The target is a PsbP C-terminal domain-containing protein from Methanobrevibacter.

Target sequence: MKTFNTGKITFEYPIEWDVEKADILSNPDCIATLSKGQDNLINAVMFPTATNLDDYKIFMEDAITDDGGVIIASDFIQIAGKDAIKLHANMDTPEINFDIHTYVFIEKGDIYIFELRTLDISGESEREFKNIVSTFEILK

Starting nanobody binder, numbered sequentially: EVQLVESGGGLVQPGRSLTLSCAASGFSIKYVRMGWYRQAPGKQRELVAAILDESPYYADSVKGRFTISRDNAKNSIYLQMNSLRPEDTALYYCAAFFIFLSKRYWGQGTQVTVSS

The predicted pose of the binder on its target:
Amino acid sequence: MKTFNTGKITFEYPIEWDVEKADILSNPDCIATLSKGQDNLINAVMFPTATNLDDYKIFMEDAITDDGGVIIASDFIQIAGKDAIKLHANMDTPEINFDIHTYVFIEKGDIYIFELRTLDISGESEREFKNIVSTFEILK
Amino acid sequence: EVQLVESGGGLVQPGRSLTLSCAASGFSIKYVRMGWYRQAPGKQRELVAAILDESPYYADSVKGRFTISRDNAKNSIYLQMNSLRPEDTALYYCAAFFIFLSKRYWGQGTQVTVSS
Repeated sequence: MKTFNTGKITFEYPIEWDVEKADILSNPDCIATLSKGQDNLINAVMFPTATNLDDYKIFMEDAITDDGGVIIASDFIQIAGKDAIKLHANMDTPEINFDIHTYVFIEKGDIYIFELRTLDISGESEREFKNIVSTFEILK
Repeated sequence: EVQLVESGGGLVQPGRSLTLSCAASGFSIKYVRMGWYRQAPGKQRELVAAILDESPYYADSVKGRFTISRDNAKNSIYLQMNSLRPEDTALYYCAAFFIFLSKRYWGQGTQVTVSS
């Protein structure tokens, strides 16, 4: 397990995932991108917000369905000792079919979004993603 | 094709106001984090203001003076810049951040010059 730390947040991730710290000028809202091979991409995103989990859940569901996605599950859960949204959706485009798994946290006026896009149908990448997100901490 | 076209820049005196516009095409701005950045000569591009849905964000240097807004029907965002200062002089860029793709697109910029 490796540790990712920006001074604002930390999480742990398996050694087989490659991590790239985001370029704030190009992606000021993206904290990190993690990849495992060509089939798995995790984006970690943070930005300030006035919204709450209830309202953001509706917004996110609408954004996904407007883009042609199919929501498989969308729930409020506890993970990493925090309230979160957990969403699972499928995108079926003419070019590619892939799954999206998203965890959303809102803490002290900031939203934190972890999103896995994956072609893995075995469930291994989803399980690894859940384990990564479960180690998420917001530093003071 | 994603396109962002800025307009409304110009030369103004300190204390005056300008409104910048950014017209988007090739996508709907409704679910996209839209923003204004600026770049002064010899400096790095910096975030000025951003908006996602109804939630605006402002850099500290512009809070209380600038207002970002959007009109989904016109597929456009605006930056109302009040009480302009010489340090606001910069090339102002419209940007679209597609959160779920982790991608950002830029306009070509509109110049704002604040000078006596």

Every structure and outcome here is computed by modelling the complex, not measured.

## Variant 1

Problem: Binder Tyr31 contacts target Phe59, Asp62, Ala63 and Asp66, and binder Phe100 contacts target Met60, Glu115 and Arg117. What do Tyr31 to Leu and Phe100 to Arg do?

Solution: They are predicted to be tolerated, so the starting design remains the template, the best so far. Leu31 loses target Asp62. Arg100 forms salt bridges with target Asp67 and Glu115, perhaps offset by repulsion from Arg117.

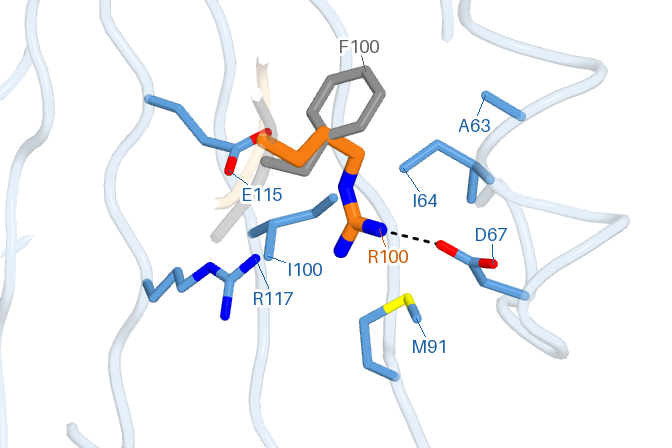
Phe100 (gray) to Arg (orange), with target residues including Asp67, Glu115 and Arg117 in blue. The close-ups each come from a single predicted structure, whose polar contacts are dashed; the description keeps to bonds found in a majority of the models.

## Variant 2

Problem: Binder Arg33 pairs with target Asp29 and touches Phe47, while binder Lys103 lacks a stable partner. How do Arg33 to Lys and Lys103 to Gln fare?

Solution: The pair is predicted to be advantageous and enters the template. Lys33 keeps both contacts, Gln103 grazes target Asn27, and binder Ser102 gains a backbone hydrogen bond to that asparagine, which may explain the gain.

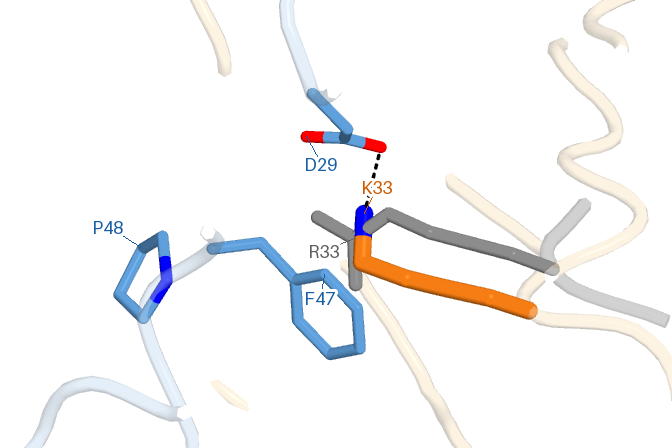
Arg33 to Lys beside target Asp29, Phe47 and Pro48.

## Variant 3

Problem: Binder Tyr57 rests on target Pro48, and binder Ile99 on target Phe47. What follows Tyr57 to Trp with Ile99 to Leu?

Solution: This is predicted to be severely damaging. Trp57 adds target Thr49 and Leu99 adds target Tyr56, but other contacts with target Ser26, Asn27 and Met60 disappear, suggesting a disturbed fit.

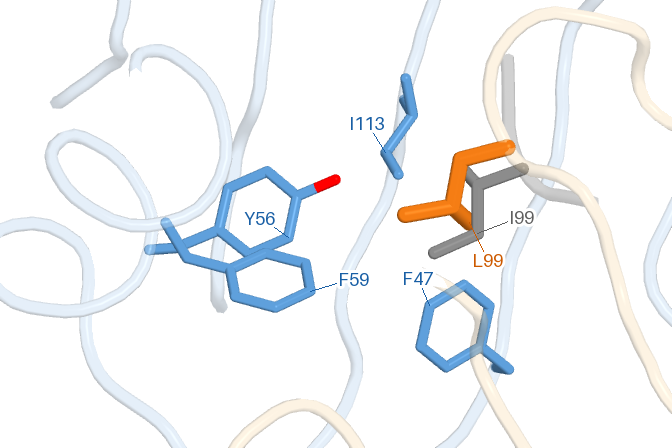
Ile99 to Leu near target Phe47 and Tyr56.

## Variant 4

Problem: Binder Tyr31 and Phe100 both touch the target helix around Ala63. What about Tyr31 to Gly with Phe100 to Leu?

Solution: A heavily damaging effect is predicted. The binder cannot be placed reliably, so new contacts are unknown; removing the tyrosine's packing is one possible cause.

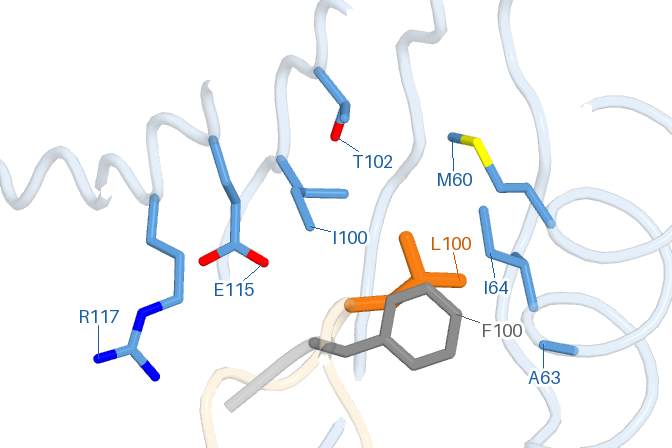
Phe100 to Leu near target Met60, Ala63 and Arg117.

## Variant 5

Problem: Binder Phe97 meets target Asp29, Val45 and Phe47, and binder Gln103 grazes target Asn27. How do Phe97 to Tyr and Gln103 to Asn compare?

Solution: They are predicted to be strongly damaging. Tyr97 trades target Asp29 and Phe47 for Asn27, and Asn103 has no lasting contact. The added hydroxyl may suit this largely nonpolar patch poorly.

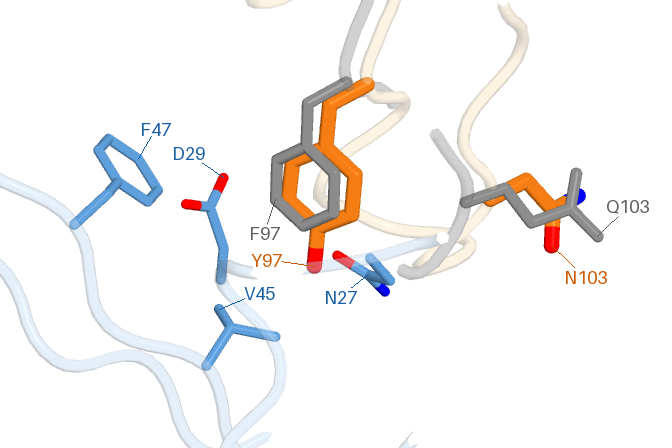
Phe97 to Tyr and Gln103 to Asn, with target Asn27, Val45 and Phe47.

## Variant 6

Problem: Binder Tyr31 lies along the target helix, and binder Ser102 contacts target Asn27 and Asn43. What happens with Tyr31 to Leu and Ser102 to Gly?

Solution: The combination is predicted to be severely damaging, and no dependable complex emerges. Since Leu31 is tolerated in variant 1, glycine may be loosening the binder's CDR3 loop, though the backgrounds differ.

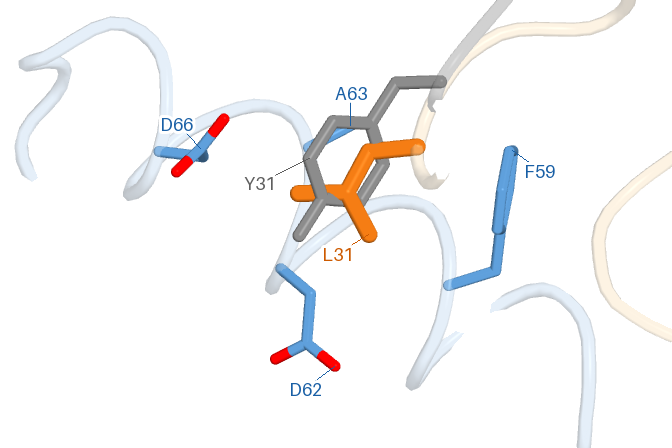
Tyr31 to Leu beside target Phe59, Asp62, Ala63 and Asp66.

## Variant 7

Problem: Binder Phe100 contacts target Met60, Ala63 and Arg117, and binder Ser102 target Asn27 and Asn43. What do Phe100 to Val and Ser102 to Leu do?

Solution: Predicted to be advantageous, both join the template. Val100 touches target Ala63 and Ile64, while Leu102 spans target Asn43, Val45, Ile113 and Glu115. Binder Ile99 shifts from target Phe47 onto the helix. Broader nonpolar packing probably helps.

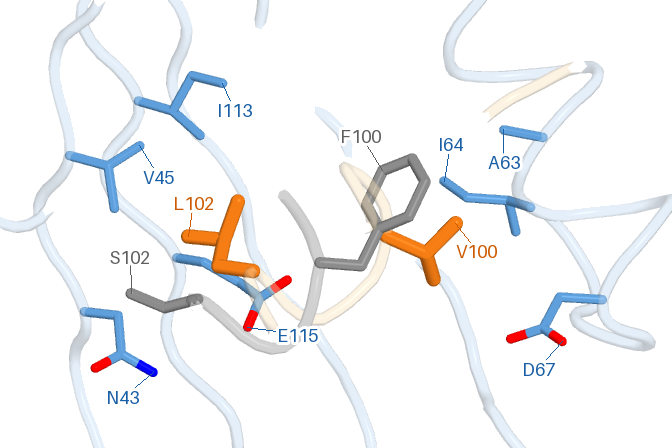
Phe100 to Val and Ser102 to Leu, with target Val45, Ile64 and Ile113.

## Variant 8

Problem: Binder Leu101 touches target Phe98 and Arg117; binder Arg104 touches target Pro28 and pairs with Asp29. How do Leu101 to Tyr and Arg104 to His fare?

Solution: They are predicted to be tolerated, and the template stands. Tyr101 and His104 hydrogen-bond to target Asp67 and Asp29 respectively, perhaps compensating for the lost salt bridge.

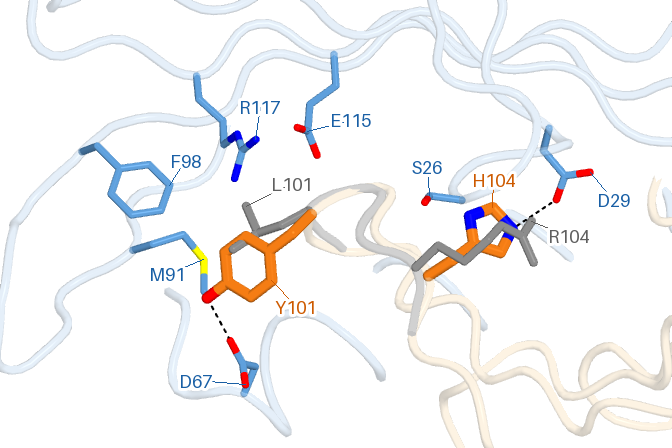
Leu101 to Tyr and Arg104 to His, with target Asp29, Asp67 and Arg117.

## Variant 9

Problem: Binder Lys33 contacts target Asp29 and Phe47, and binder Tyr57 covers target Pro48. What follows Lys33 to Phe with Tyr57 to Gly?

Solution: The predicted effect is strongly damaging. Phe33 touches target Phe47 and Ile111 but forms no salt bridge, Gly57 only skims the target, and binder Leu52 leaves Phe47. Either crowding or the missing tyrosine could be responsible.

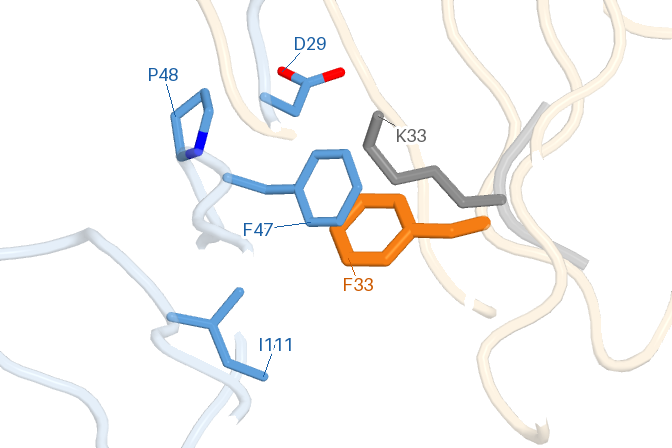
Lys33 to Phe near target Asp29, Phe47 and Ile111.

## Variant 10

Problem: Binder Tyr31 and Ile99 share target Phe59 and Ala63. What about Tyr31 to Lys with Ile99 to Tyr?

Solution: This is predicted to be severely damaging. The binder's placement is uncertain, so contacts offer no explanation.

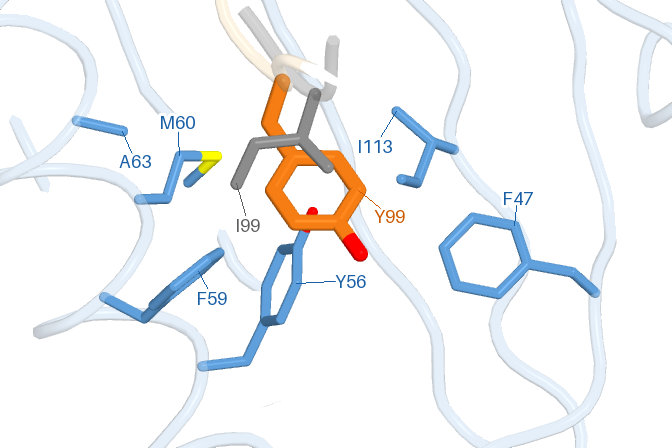
Ile99 to Tyr near target Tyr56, Phe59 and Ala63.

## Variant 11

Problem: Binder Phe97 lies against target Val45 and Phe47, and binder Arg104 against target Pro28 and Asp29. How do Phe97 to Leu and Arg104 to Met compare?

Solution: Together they are predicted to be advantageous, giving a new template. Leu97 keeps target Phe47, Met104 lines target Asn27, Pro28 and Asp29, and the backbone of binder Leu102 hydrogen-bonds to Asn27. A closer fit to this target loop may outweigh the lost salt bridge.

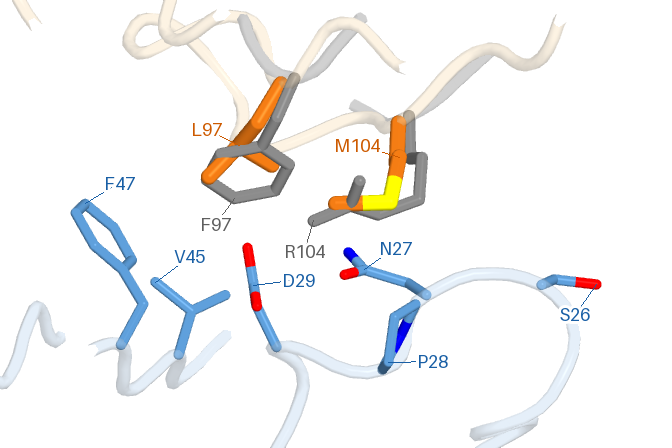
Phe97 to Leu and Arg104 to Met, with target Pro28, Asp29 and Phe47.

## Variant 12

Problem: Binder Asp53 touches target Phe59, and binder Met104 the target's Pro28 loop. What do Asp53 to Val and Met104 to Ser do?

Solution: The mutations are predicted to be tolerated but are not kept. Val53 adds target Thr51, Asp55 and Tyr56, whereas Ser104 hardly reaches the loop, and hydrogen bonds to target Ser26 and Asn27 vanish. Gains and losses plausibly cancel.

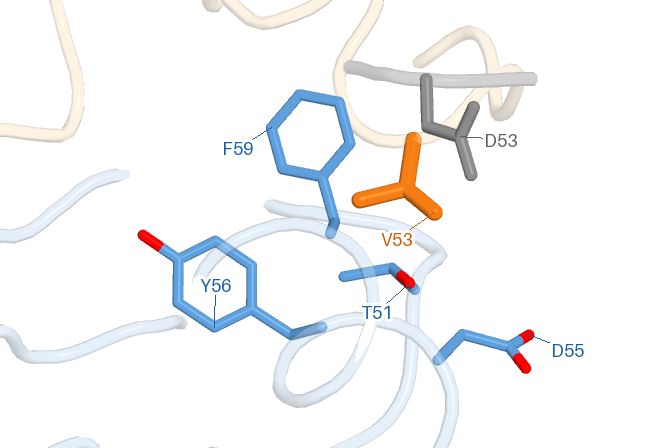
Asp53 to Val beside target Thr51, Asp55, Tyr56 and Phe59.

## Variant 13

Problem: Binder Leu97 meets target Phe47, and binder Ile99 target Phe59. What happens with Leu97 to Trp and Ile99 to Val?

Solution: The predicted effect is neutral, leaving the template unchanged. Trp97 adds target Ile113, and Val99 adds target Met60, Ala63 and Ile64. Losses elsewhere, including binder Tyr31 leaving target Phe59, may balance this.

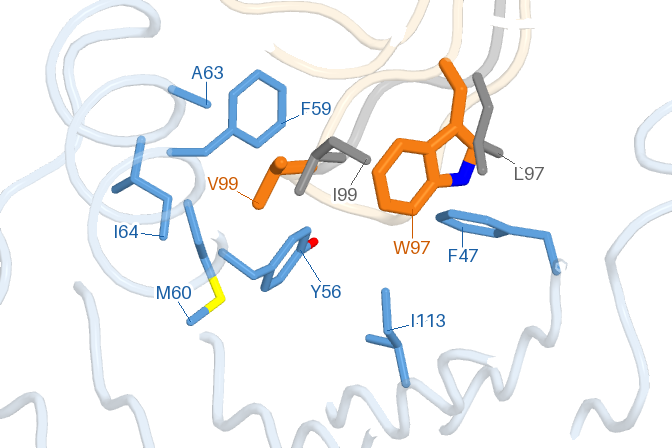
Leu97 to Trp and Ile99 to Val, with target Phe47, Phe59 and Ile113.

## Variant 14

Problem: Binder Lys33 contacts target Asp29 and Phe47, and binder Ile99 target Phe59. How do Lys33 to Val and Ile99 to Leu fare?

Solution: They are predicted to be tolerated, without displacing the template. Val33 touches target Phe47 and Phe59, and Leu99 spreads along the helix, so packing may replace the salt bridge. This also hints that Trp57 is the liability in variant 3, although the templates differ.

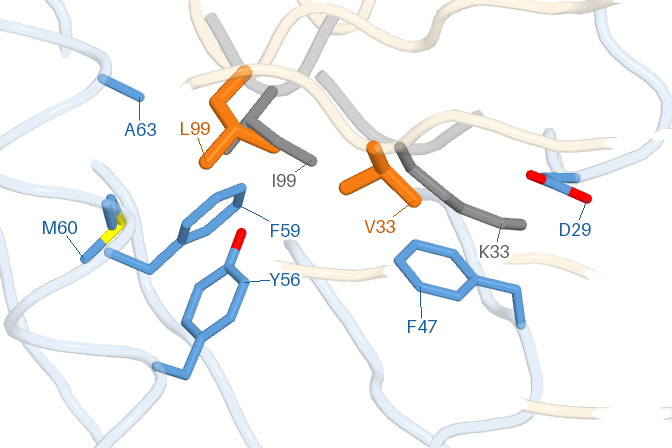
Lys33 to Val and Ile99 to Leu, with target Asp29, Phe47 and Phe59.

## Variant 15

Problem: Binder Lys33 pairs with target Asp29, and binder Leu102 covers target strands including Val45 and Ile113. What follows Lys33 to Arg with Leu102 to Gln?

Solution: This is predicted to be damaging. Arg33 keeps the lysine's contacts. Gln102 hydrogen-bonds to the backbone of target Ile113 but stops packing against Ile113 and Glu115. Polarity may fit poorly here, though reversing a mutation from variant 2 could also contribute.

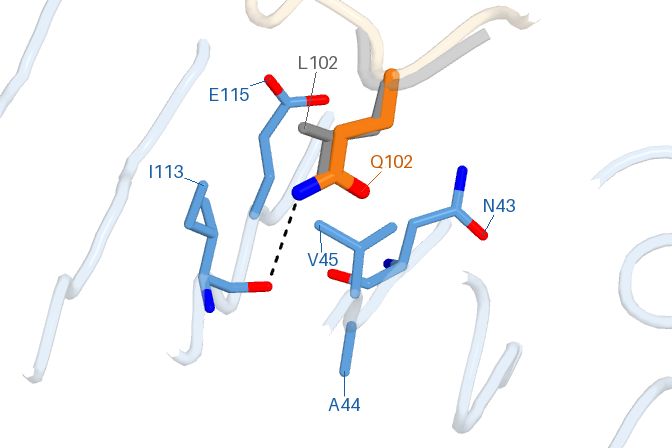
Leu102 to Gln near target Val45, Ile113 and Glu115.

## Variant 16

Problem: Binder Leu52 sits among target Phe47, Tyr56 and Phe59, and binder Leu97 also touches Phe47. What about Leu52 to His with Leu97 to Tyr?

Solution: A heavily damaging effect is predicted, with no trustworthy binding geometry. Both mutations bring polar groups to an aromatic patch that probably prefers nonpolar partners.

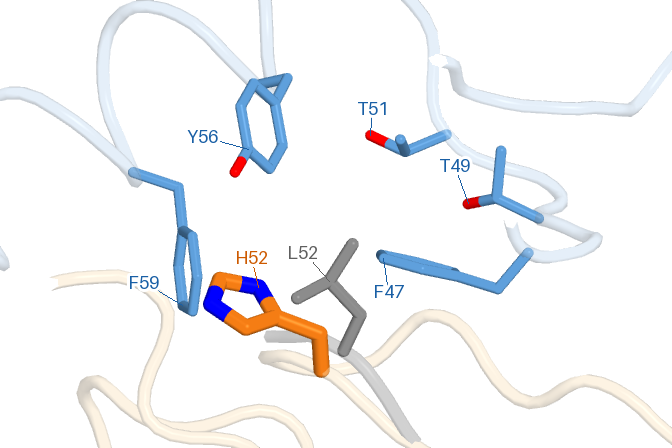
Leu52 to His, overlaid on the template's pose, with target Phe47, Tyr56 and Phe59.

## Variant 17

Problem: Binder Leu52 occupies that aromatic patch, and binder Leu101 contacts target Phe98, Glu115 and Arg117. What do Leu52 to Gly and Leu101 to Arg do?

Solution: They are predicted to be severely damaging. Arg101 gains a salt bridge with target Asp67, but Gly52 loses contact and the binder shifts, suggesting that Leu52 is an anchor.

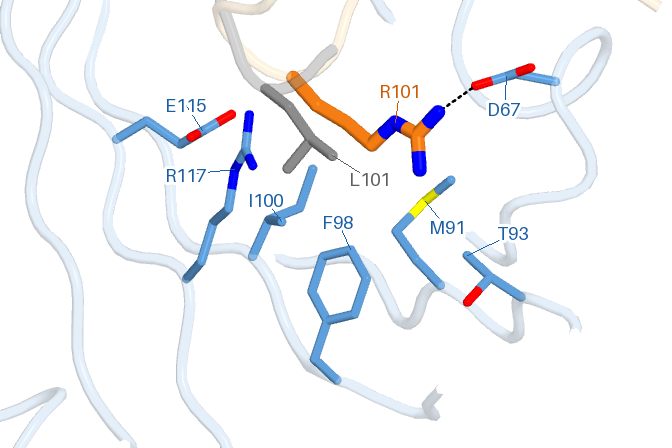
Leu101 to Arg near target Asp67, Met91 and Arg117.

## Variant 18

Problem: Binder Tyr57 covers target Pro48, and binder Leu101 lies against target Phe98 and Arg117. How do Tyr57 to Phe and Leu101 to Glu compare?

Solution: The pair is predicted to be tolerated and is not adopted. Phe57 keeps Pro48, so the hydroxyl seems dispensable. Glu101 makes only glancing contacts, perhaps offset by extra helix packing from binder Ile99.

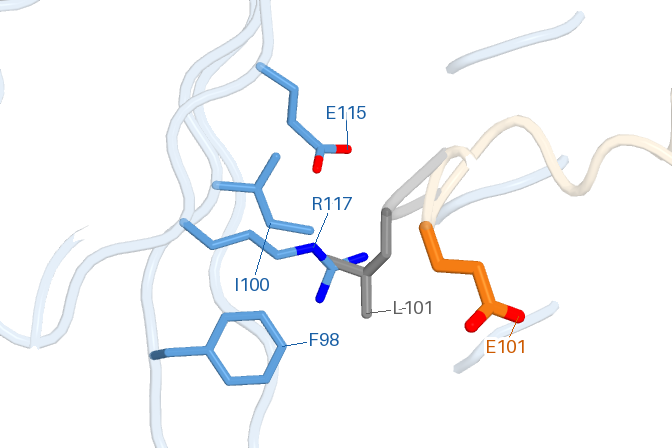
Leu101 to Glu near target Phe98, Glu115 and Arg117.

## What the predictions favor

The best design is variant 11, predicted to be far better than the start. It carries Arg33 to Lys, Phe97 to Leu, Phe100 to Val, Ser102 to Leu, Lys103 to Gln and Arg104 to Met.

Final sequence: EVQLVESGGGLVQPGRSLTLSCAASGFSIKYVKMGWYRQAPGKQRELVAAILDESPYYADSVKGRFTISRDNAKNSIYLQMNSLRPEDTALYYCAALFIVLLQMYWGQGTQVTVSS

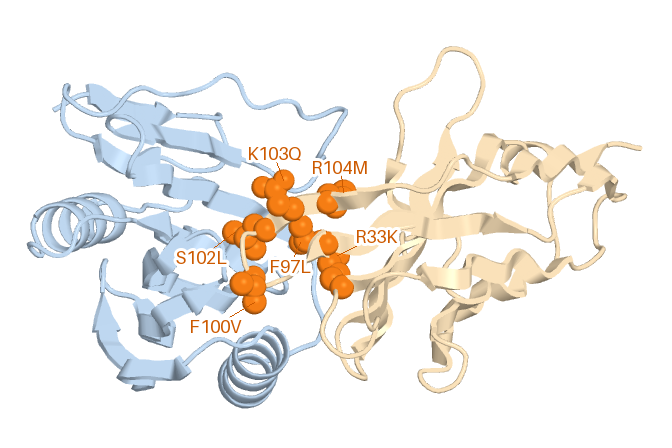
The final complex, with the target pale blue, the binder pale orange and mutated side chains as orange spheres.

Because the mutations come in pairs, preferences at single positions are inferences. The predictions favor a nonpolar core: binder Leu52 and Leu97 on the aromatic patch around target Phe47, aliphatic residues at binder positions 99 and 100 joining Tyr31 on the target helix, and binder Leu102 on the target strands.

Around that core, they favor tyrosine or phenylalanine at binder position 57 against target Pro48, binder Met104 along the target's Pro28 loop, and binder Lys33 beside target Asp29, although packing appears able to replace that salt bridge. Binder positions 53, 101 and 104 accept varied chemistry.

In the binder, the predictions argue against glycine at contact positions, polar replacements for Leu52 or Leu102, and tyrosine at 97. More tentatively, they disfavor phenylalanine at 33, tryptophan at 57, and lysine at 31 combined with tyrosine at 99.